Biochemist: The target is DNA ligase from a Dependentiae bacterium: MNQKKSVIEPIFVVHKHNARTLHYDLRLEEAGVLKSWAIPKGPSTDPQDKRLAIQTPDHPFSYATFEGILKEGYGAGSVLLWDTGTFENLHSPQSLTSCIEKGRIAVLFHGQKMQGEYILIRTKLHHQNSWLFFKVNDEKAKIFYSITSAEPYSVISGKTTEELEKV

The starting binder is a nanobody: QVQLQESGGGLVQAGGSLRLSCAASGNLSSFRAMGWYRQAPGKEREFVAGIGGGSTTYADSVKGRFTISRDNAKNTVYLQMNSLKPEDTAVYYCAALSRSPAVFYWGQGTQVTVSS

Backbone model:
């Protein structure tokens, strides 16, 4: 009798969102939704970079397939599917929901761009729902490197933000 | 290796309906989410609809007219297109997000032509 057919790892996506200002949205699958943070400066591979991440409302999981132009409303602009992959919750068996409630998340990314261990920690240095997002110093860390500059293309279309915005 | 094959396109009168299918070869349980994009002549490819995790997402231009659905037993995703307009004329592409590795795959596309 087969006890297990497959191990399903949750997915993450990172949208590069060129709205009023450019930012990156980190989205982590949990319980059928995408838990989301807006990261104005985007992810970094340098452990010394503590990036501001603002927790935003959950998105439906199907949004993981989205790349395109949002024409109206708050957040209007282009949305590039900048990275995707699976991740591991390093505090398992504690759920990601519980980690979010406690304000400390450790994840191992298996992305096309983002790889290795990252931390999200809630902070009171800024507005409510503010977190710090940063790379752990492991074998995937890189200093003197800008992953957002070096890896500008969509993982679904191969387009840059400029190409996506062209009419 | 994963392959996606669209079908169900064709010529239809404005106001009519079509149902597109996208059959995945290989292990469909490896796909976390699937969706439809379209590309009209002389235009860039644009998102139409996505499905995954029990949720759906639609572009504003098709909301209320198109319905995406999935049959895991048949390894197939569908796009039911109602109240078609000439502006819906495009090649429709299936896209799927695989699990290991987590990458997107594209189908070959199926032509939909809506005449007035």
């Amino acid at each position: 009798m087969n006890q297990k057919k497959s191990v399903i790892e949750p997915i993450f996506v990172v949208h590069k969102h060129n709205a009023r200002t450019l930012h990156y949205d980190l989205r982590l699958e949990e319980a059928g939704v995408l838990k989301s943070w807006a990261i104005p400066k985007g992810p970094s591979t340098d452990p010394q970079d503590k990036r501001l991440a603002i927790q935003t409302p959950d998105h439906p999981f199907s949004y993981a397939t989205f790349e395109g132009i949002l024409k109206e409303g708050y957040g209007a602009g282009s949305v590039l599917l900048w990275d995707t992959g699976t991740f591991e919750n390093l505090h398992s068996p504690q759920s990601l929901t519980s980690c979010i409630e406690k304000g400390r998340i450790a994840v191992l990314f298996h992305g096309q761009k983002m790889q290795g261990e990252y931390i999200l920690i809630r902070t009171k240095l800024h507005h409510q729902n503010s977190w710090l997002f940063f790379k752990v110093n492991d074998e995937k860390a890189k200093i003197f490197y800008s992953i957002t500059s070096a890896e500008p293309y969509s993982v679904i279309s191969g387009k840059t933000t400029e190409e996506l915005e062209k009419v | 290796q994963v392959q996606l094959q669209e079908s169900g396109g064709g010529l239809v009168q404005a106001g009519g309906s079509l149902r597109l299918s996208c059959a995945a070869s290989g292990n469909l349980s490896s796909f976390r989410a699937m969706g439809w994009y379209r590309q009209a002549p002389g235009k860039e490819r644009e998102f139409v609809a996505g499905i995954g995790g029990g949720s759906t997402t639609y572009a504003d231009s098709v909301k209320g007219r198109f319905t995406i659905s999935r049959d895991n037993a048949k390894n197939t995703v569908y796009l039911q297109m109602n109240s078609l307009k000439p502006e819906d004329t495009a090649v429709y592409y299936c896209a799927a997000l695989s699990r290991s590795p987590a990458v997107f795959y594209w189908g070959q596309g199926t032509q939909v032509t809506v005449s007035s």

Where do they meet?

Structural biologist: Numbering each chain sequentially, the binder's CDR2 and framework cover target P60 to E67, CDR1 reaches target E29, and CDR3 lies against target L81, G85 and I156. Every structure and outcome here is a computational estimate, not a measurement.

Biochemist: How do you rate G50->M + S55->Y + T57->I in the binder?

Structural biologist: G50 grazes target S62 and T65, while S55 and T57 hydrogen-bond to target S62. Very harmful, most likely. No reliable pose emerges; added bulk or lost hydrogen bonds could be responsible.

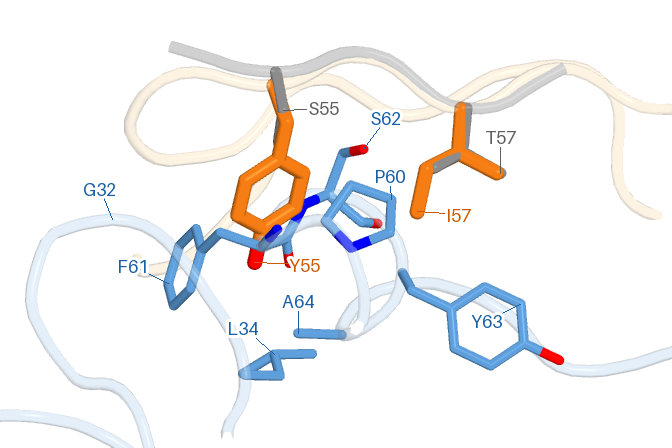
S55->Y + T57->I near target P60 to A64, with old side chains gray, new ones orange and target residues blue. In every panel, a dashed line is a polar contact in that particular model; some don't hold up in repeat predictions, and the text doesn't count them.

Biochemist: What would G53->S + S55->D + R99->K do to binding strength?

Structural biologist: G53 skims target G32 and F61, S55 hydrogen-bonds to the target's F61 and S62 backbone, and R99 rests on target I8. Strengthen it, the prediction says, making this the parent sequence. D55 keeps those bonds and adds packing, though binder T56 and A102 lose backbone bonds. Aspartate may suit the start of this target helix, but no mutation is isolated.

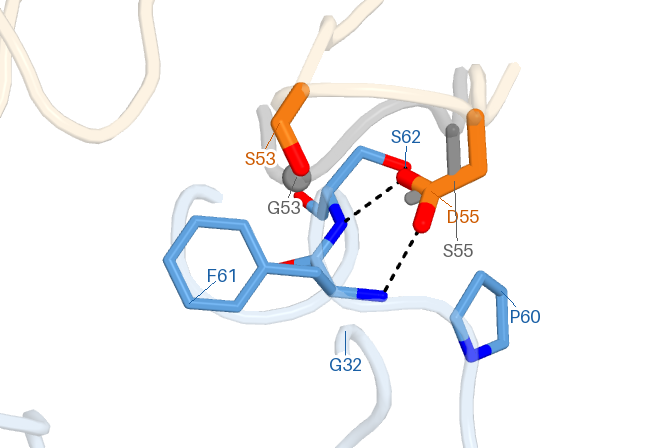
S55->D + G53->S near target P60, F61 and S62.

Biochemist: Would R32->K help the binder engage?

Structural biologist: R32 forms a salt bridge with target E29 and hydrogen-bonds to the target's E9 backbone. No, it is expected to hinder engagement severely. No convincing complex forms. Lysine keeps the charge, so arginine's reach and branched hydrogen-bonding tip probably matter.

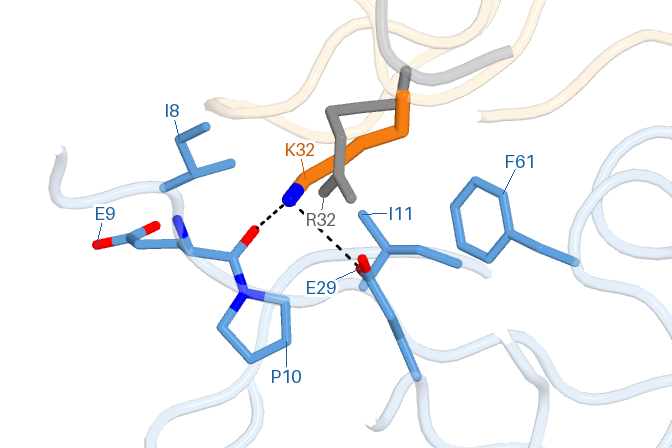
R32->K near target E9, E29 and F61.

Biochemist: Tighter or looser after A33->W + T57->M + A102->N?

Structural biologist: They contact target F61, S62 and G85, respectively. Much looser, by prediction. The binder cannot be placed reliably; perhaps the larger side chains crowd the interface.

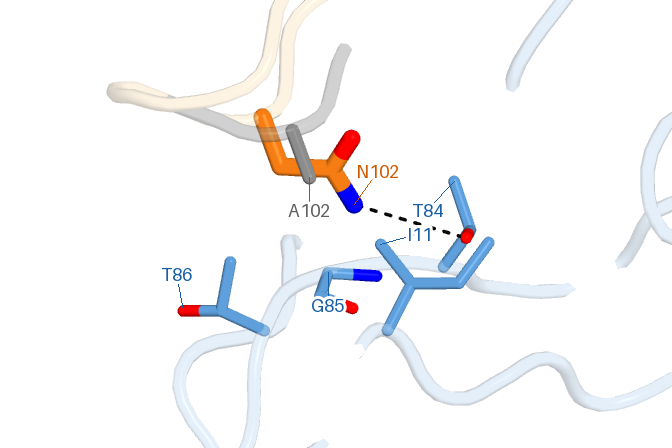
A102->N near target T84, G85 and T86.

Biochemist: Tag K99->R + V103->G + F104->Y: better, worse or tie.

Structural biologist: K99 meets target I8, V103 brushes target Q112, and F104 nestles among target T65, L81, T84 and I156. Predicted far worse, with no dependable pose. The starting binder accommodates R99, so suspicion falls on glycine's flexibility or tyrosine's hydroxyl.

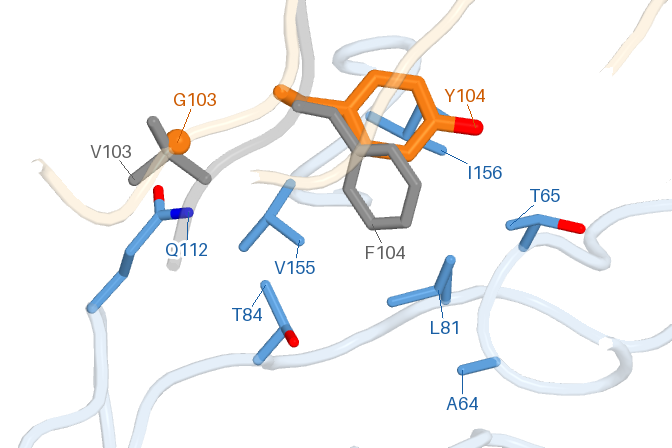
F104->Y + V103->G near target L81, Q112 and I156.

Biochemist: Would G50->N + T56->I + L97->T mature affinity?

Structural biologist: All make glancing contacts, G50 and T56 with target S62, L97 with target I11 and T84. No, predicted affinity erodes sharply. The pose is uncertain, and such sparse contacts don't explain why.

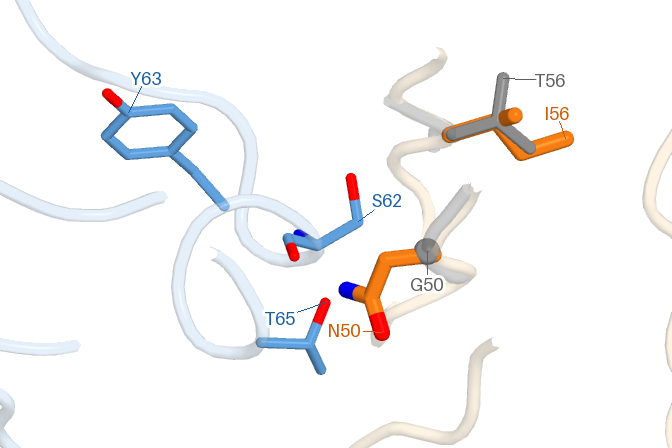
G50->N + T56->I near target S62, Y63 and T65.

Biochemist: Rate R32->K + A102->V + F104->Y.

Structural biologist: R32 pairs with target E29, A102 lies on target G85, and F104 meets target L81 and I156. Very harmful, most likely, leaving no credible pose. R32->K alone does likewise, so the other two cannot be judged.

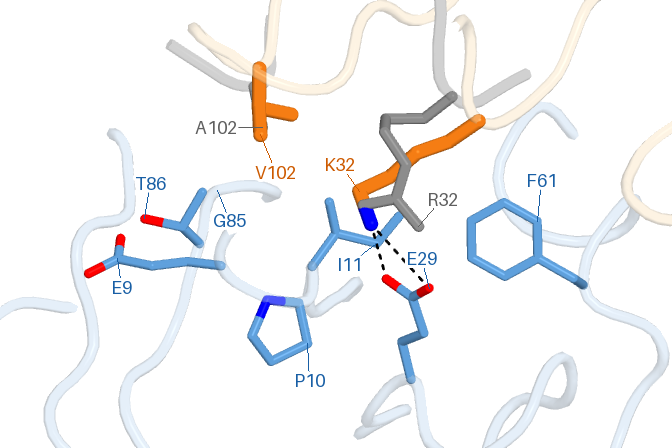
R32->K + A102->V near target E29 and G85.

Biochemist: What would you expect from T57->I alone?

Structural biologist: T57 hydrogen-bonds to target S62 through backbone and side chain. Much stronger predicted binding, so this mutant becomes the parent sequence. I57 trades those bonds for packing against target S62, Y63 and F66, and that aromatic patch probably prefers a hydrophobic neighbour. Binder A102 also gains a backbone bond to target T84, and binder V103 packs against target Q112. The earlier failure containing I57 thus probably involves M50 or Y55.

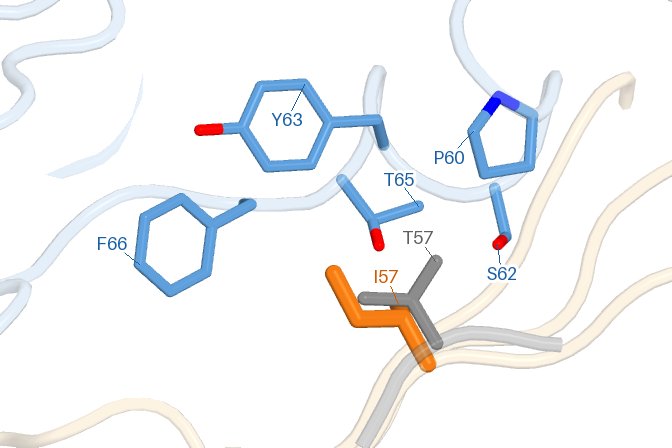
T57->I near target S62, Y63 and F66.

Biochemist: Would G52->S help engagement?

Structural biologist: G52 scarcely reaches target F61 and S62. Yes, it is predicted to help, and it joins the parent sequence. S52 packs against both, plausibly filling a small gap, although binder D55 loses packing with target S62 and binder R45 loses a backbone bond to target K159.

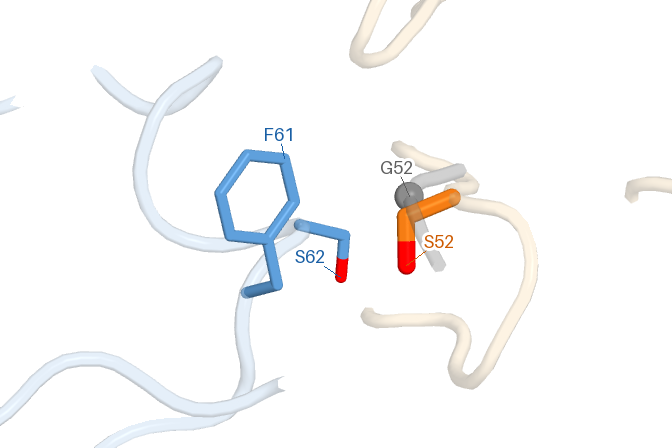
G52->S near target F61 and S62.

Biochemist: Tighter or looser after S52->W?

Structural biologist: S52 sits against target F61 and S62. Far looser, as modelled. The binder finds no settled position, suggesting that the gap takes serine but cannot hold an indole ring.

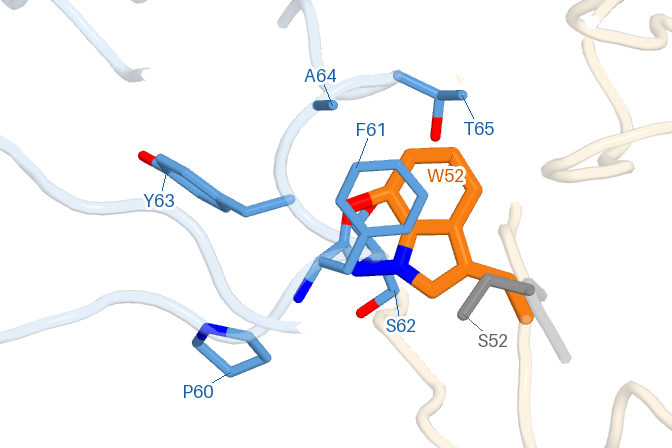
S52->W near target P60 to T65.

Biochemist: Better, worse or tie for M34->A + S52->A + T56->S?

Structural biologist: M34 grazes target T65, S52 meets target F61 and S62, and T56 brushes target S62. Predicted better, and all three enter the parent sequence. A52 keeps the packing, so the hydroxyl seems dispensable, and binder D55 again packs against target S62. A34 and S56 remain marginal; the contacts single out no cause.

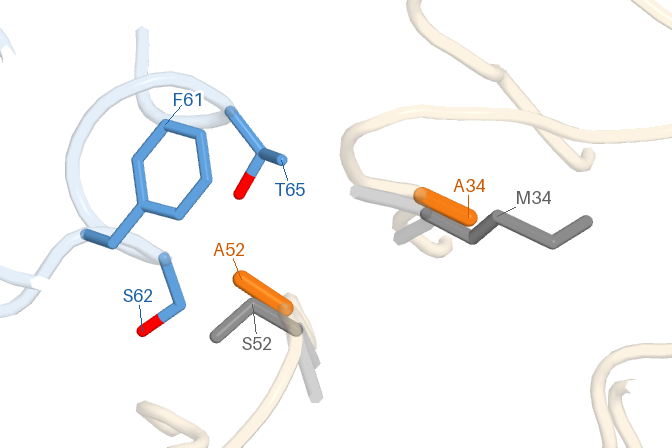
S52->A + M34->A near target F61, S62 and T65.

Biochemist: Is R32->M + D55->H + I57->W affinity-maturing?

Structural biologist: R32 bridges to target E29, D55 hydrogen-bonds to target F61 and S62, and I57 lies against target S62 and Y63. No, computed affinity falls steeply. No trustworthy pose remains, probably because three anchors change together.

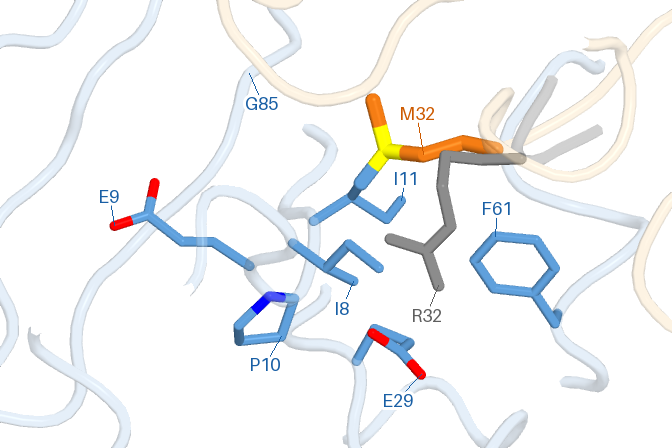
R32->M near target E9, I11 and E29.

Biochemist: Rate D55->V.

Structural biologist: D55 touches target P60 and hydrogen-bonds to the target's F61 and S62 backbone and S62 side chain. Very harmful, most likely. The placement becomes unreliable. Valine's side chain cannot accept hydrogen bonds, which supports the idea that D55 caps the helix.

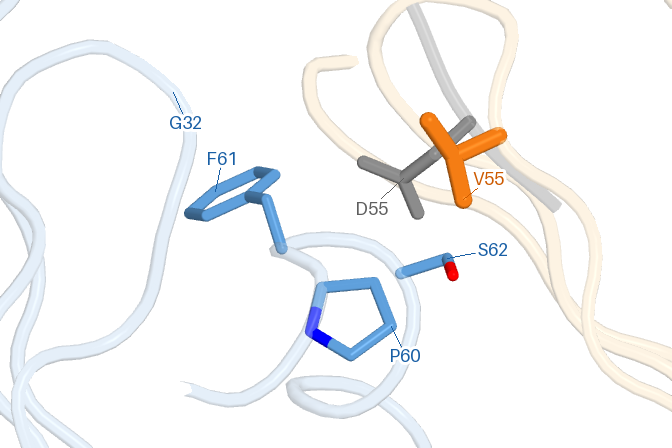
D55->V near target P60, F61 and S62.

Biochemist: What would A33->G do to binding, if anything?

Structural biologist: A33 now only skims target T65. Weaken it greatly, by prediction. G33 still skims that residue, but binder F47 loses its packing there. The contacts hardly explain so large a drop; glycine may loosen CDR1.

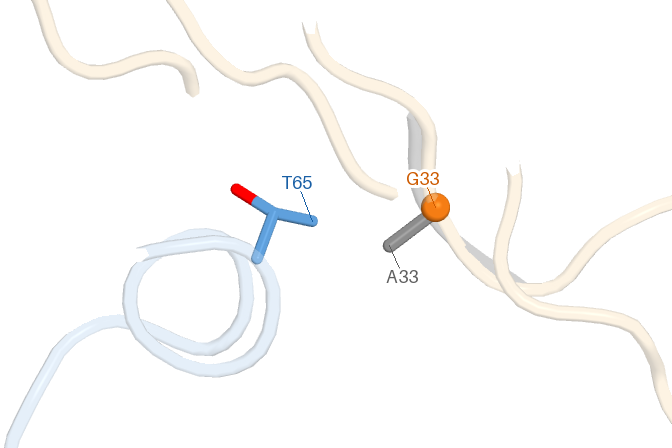
A33->G near target T65.

Biochemist: Would R32->E + G50->R + K99->Q help engagement?

Structural biologist: R32 pairs with target E29, G50 grazes target S62 and T65, and K99 brushes target I8 and T86. No, it is predicted to hinder engagement badly, with no clear pose. E32 could repel target E29, and R50 may not fit.

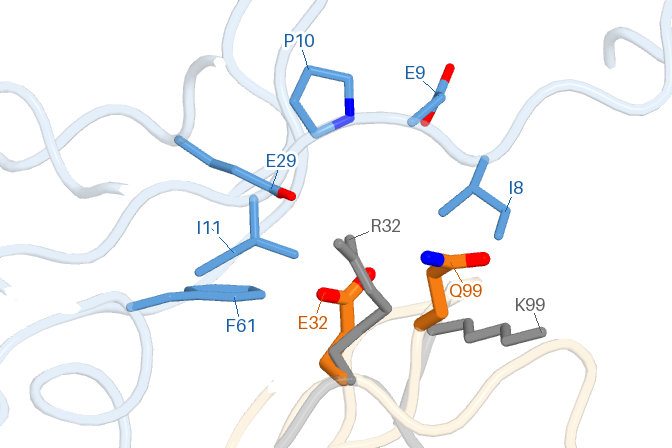
R32->E + K99->Q near target I8, E9 and E29.

Biochemist: Tighter or looser after A33->D + A34->I + F104->L?

Structural biologist: Both alanines lightly touch target T65, while F104 fits among target T65, L81, T84 and I156. Much looser is the prediction, and no reliable complex appears. A buried charge, extra bulk or the missing ring could each contribute.

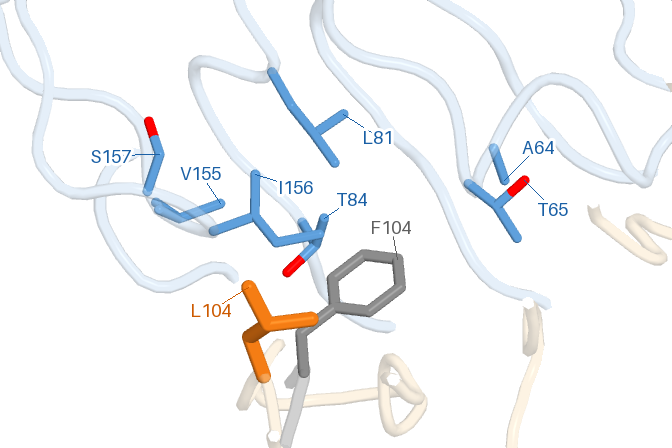
F104->L near target T65, L81, T84 and I156.

Biochemist: Would R32->F count as affinity-maturing?

Structural biologist: Besides bonding to target E9 and E29, R32 lies against target I8, I11 and F61. No, modelled affinity erodes heavily. F32 packs against target I11 and T86, but both polar links vanish, as does binder A102's bond to target T84. Packing apparently cannot replace them.

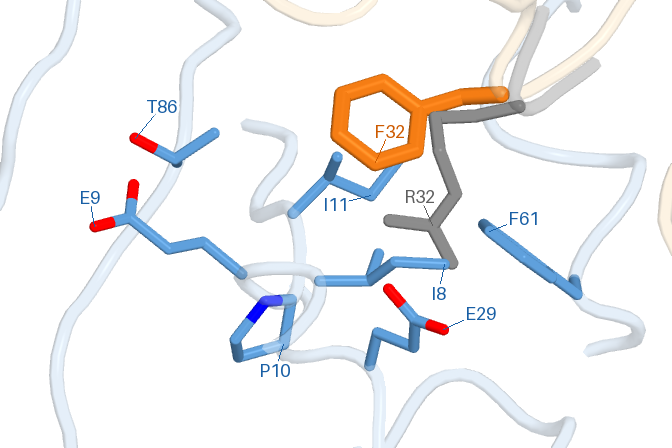
R32->F near target I11, E29 and T86.

Biochemist: Which design is best overall?

Structural biologist: The one carrying M34->A + G52->A + G53->S + S55->D + T56->S + T57->I + R99->K. It is predicted to be far better than the start, with a confidently modelled interface: QVQLQESGGGLVQAGGSLRLSCAASGNLSSFRAAGWYRQAPGKEREFVAGIASGDSIYADSVKGRFTISRDNAKNTVYLQMNSLKPEDTAVYYCAALSKSPAVFYWGQGTQVTVSS

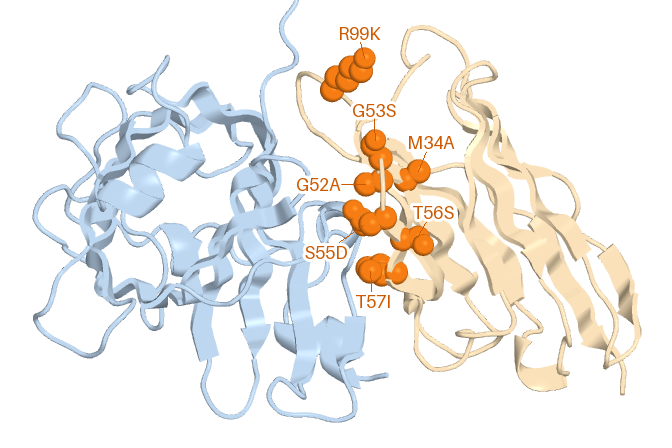
The whole final complex, target pale blue and binder pale orange, with side chains that differ from the start as orange spheres.

Biochemist: What does this target want from a binder?

Structural biologist: The predictions favor arginine at binder position 32 for target E29 and E9, a small hydrogen-bond acceptor such as aspartate at 55 for target F61 and S62, and hydrophobic isoleucine at 57 beside target Y63. Position 52 suits alanine or serine. The best design also retains F104, Y37, F47 and W106 around target T65 and I156, and E44 opposite target K159, though none is tested alone.

The predictions argue against replacing R32, even with lysine, and against tryptophan at 52, valine at 55 or glycine at 33. Enlarging G50 or replacing F104 also looks risky, but that evidence comes only from combined mutations.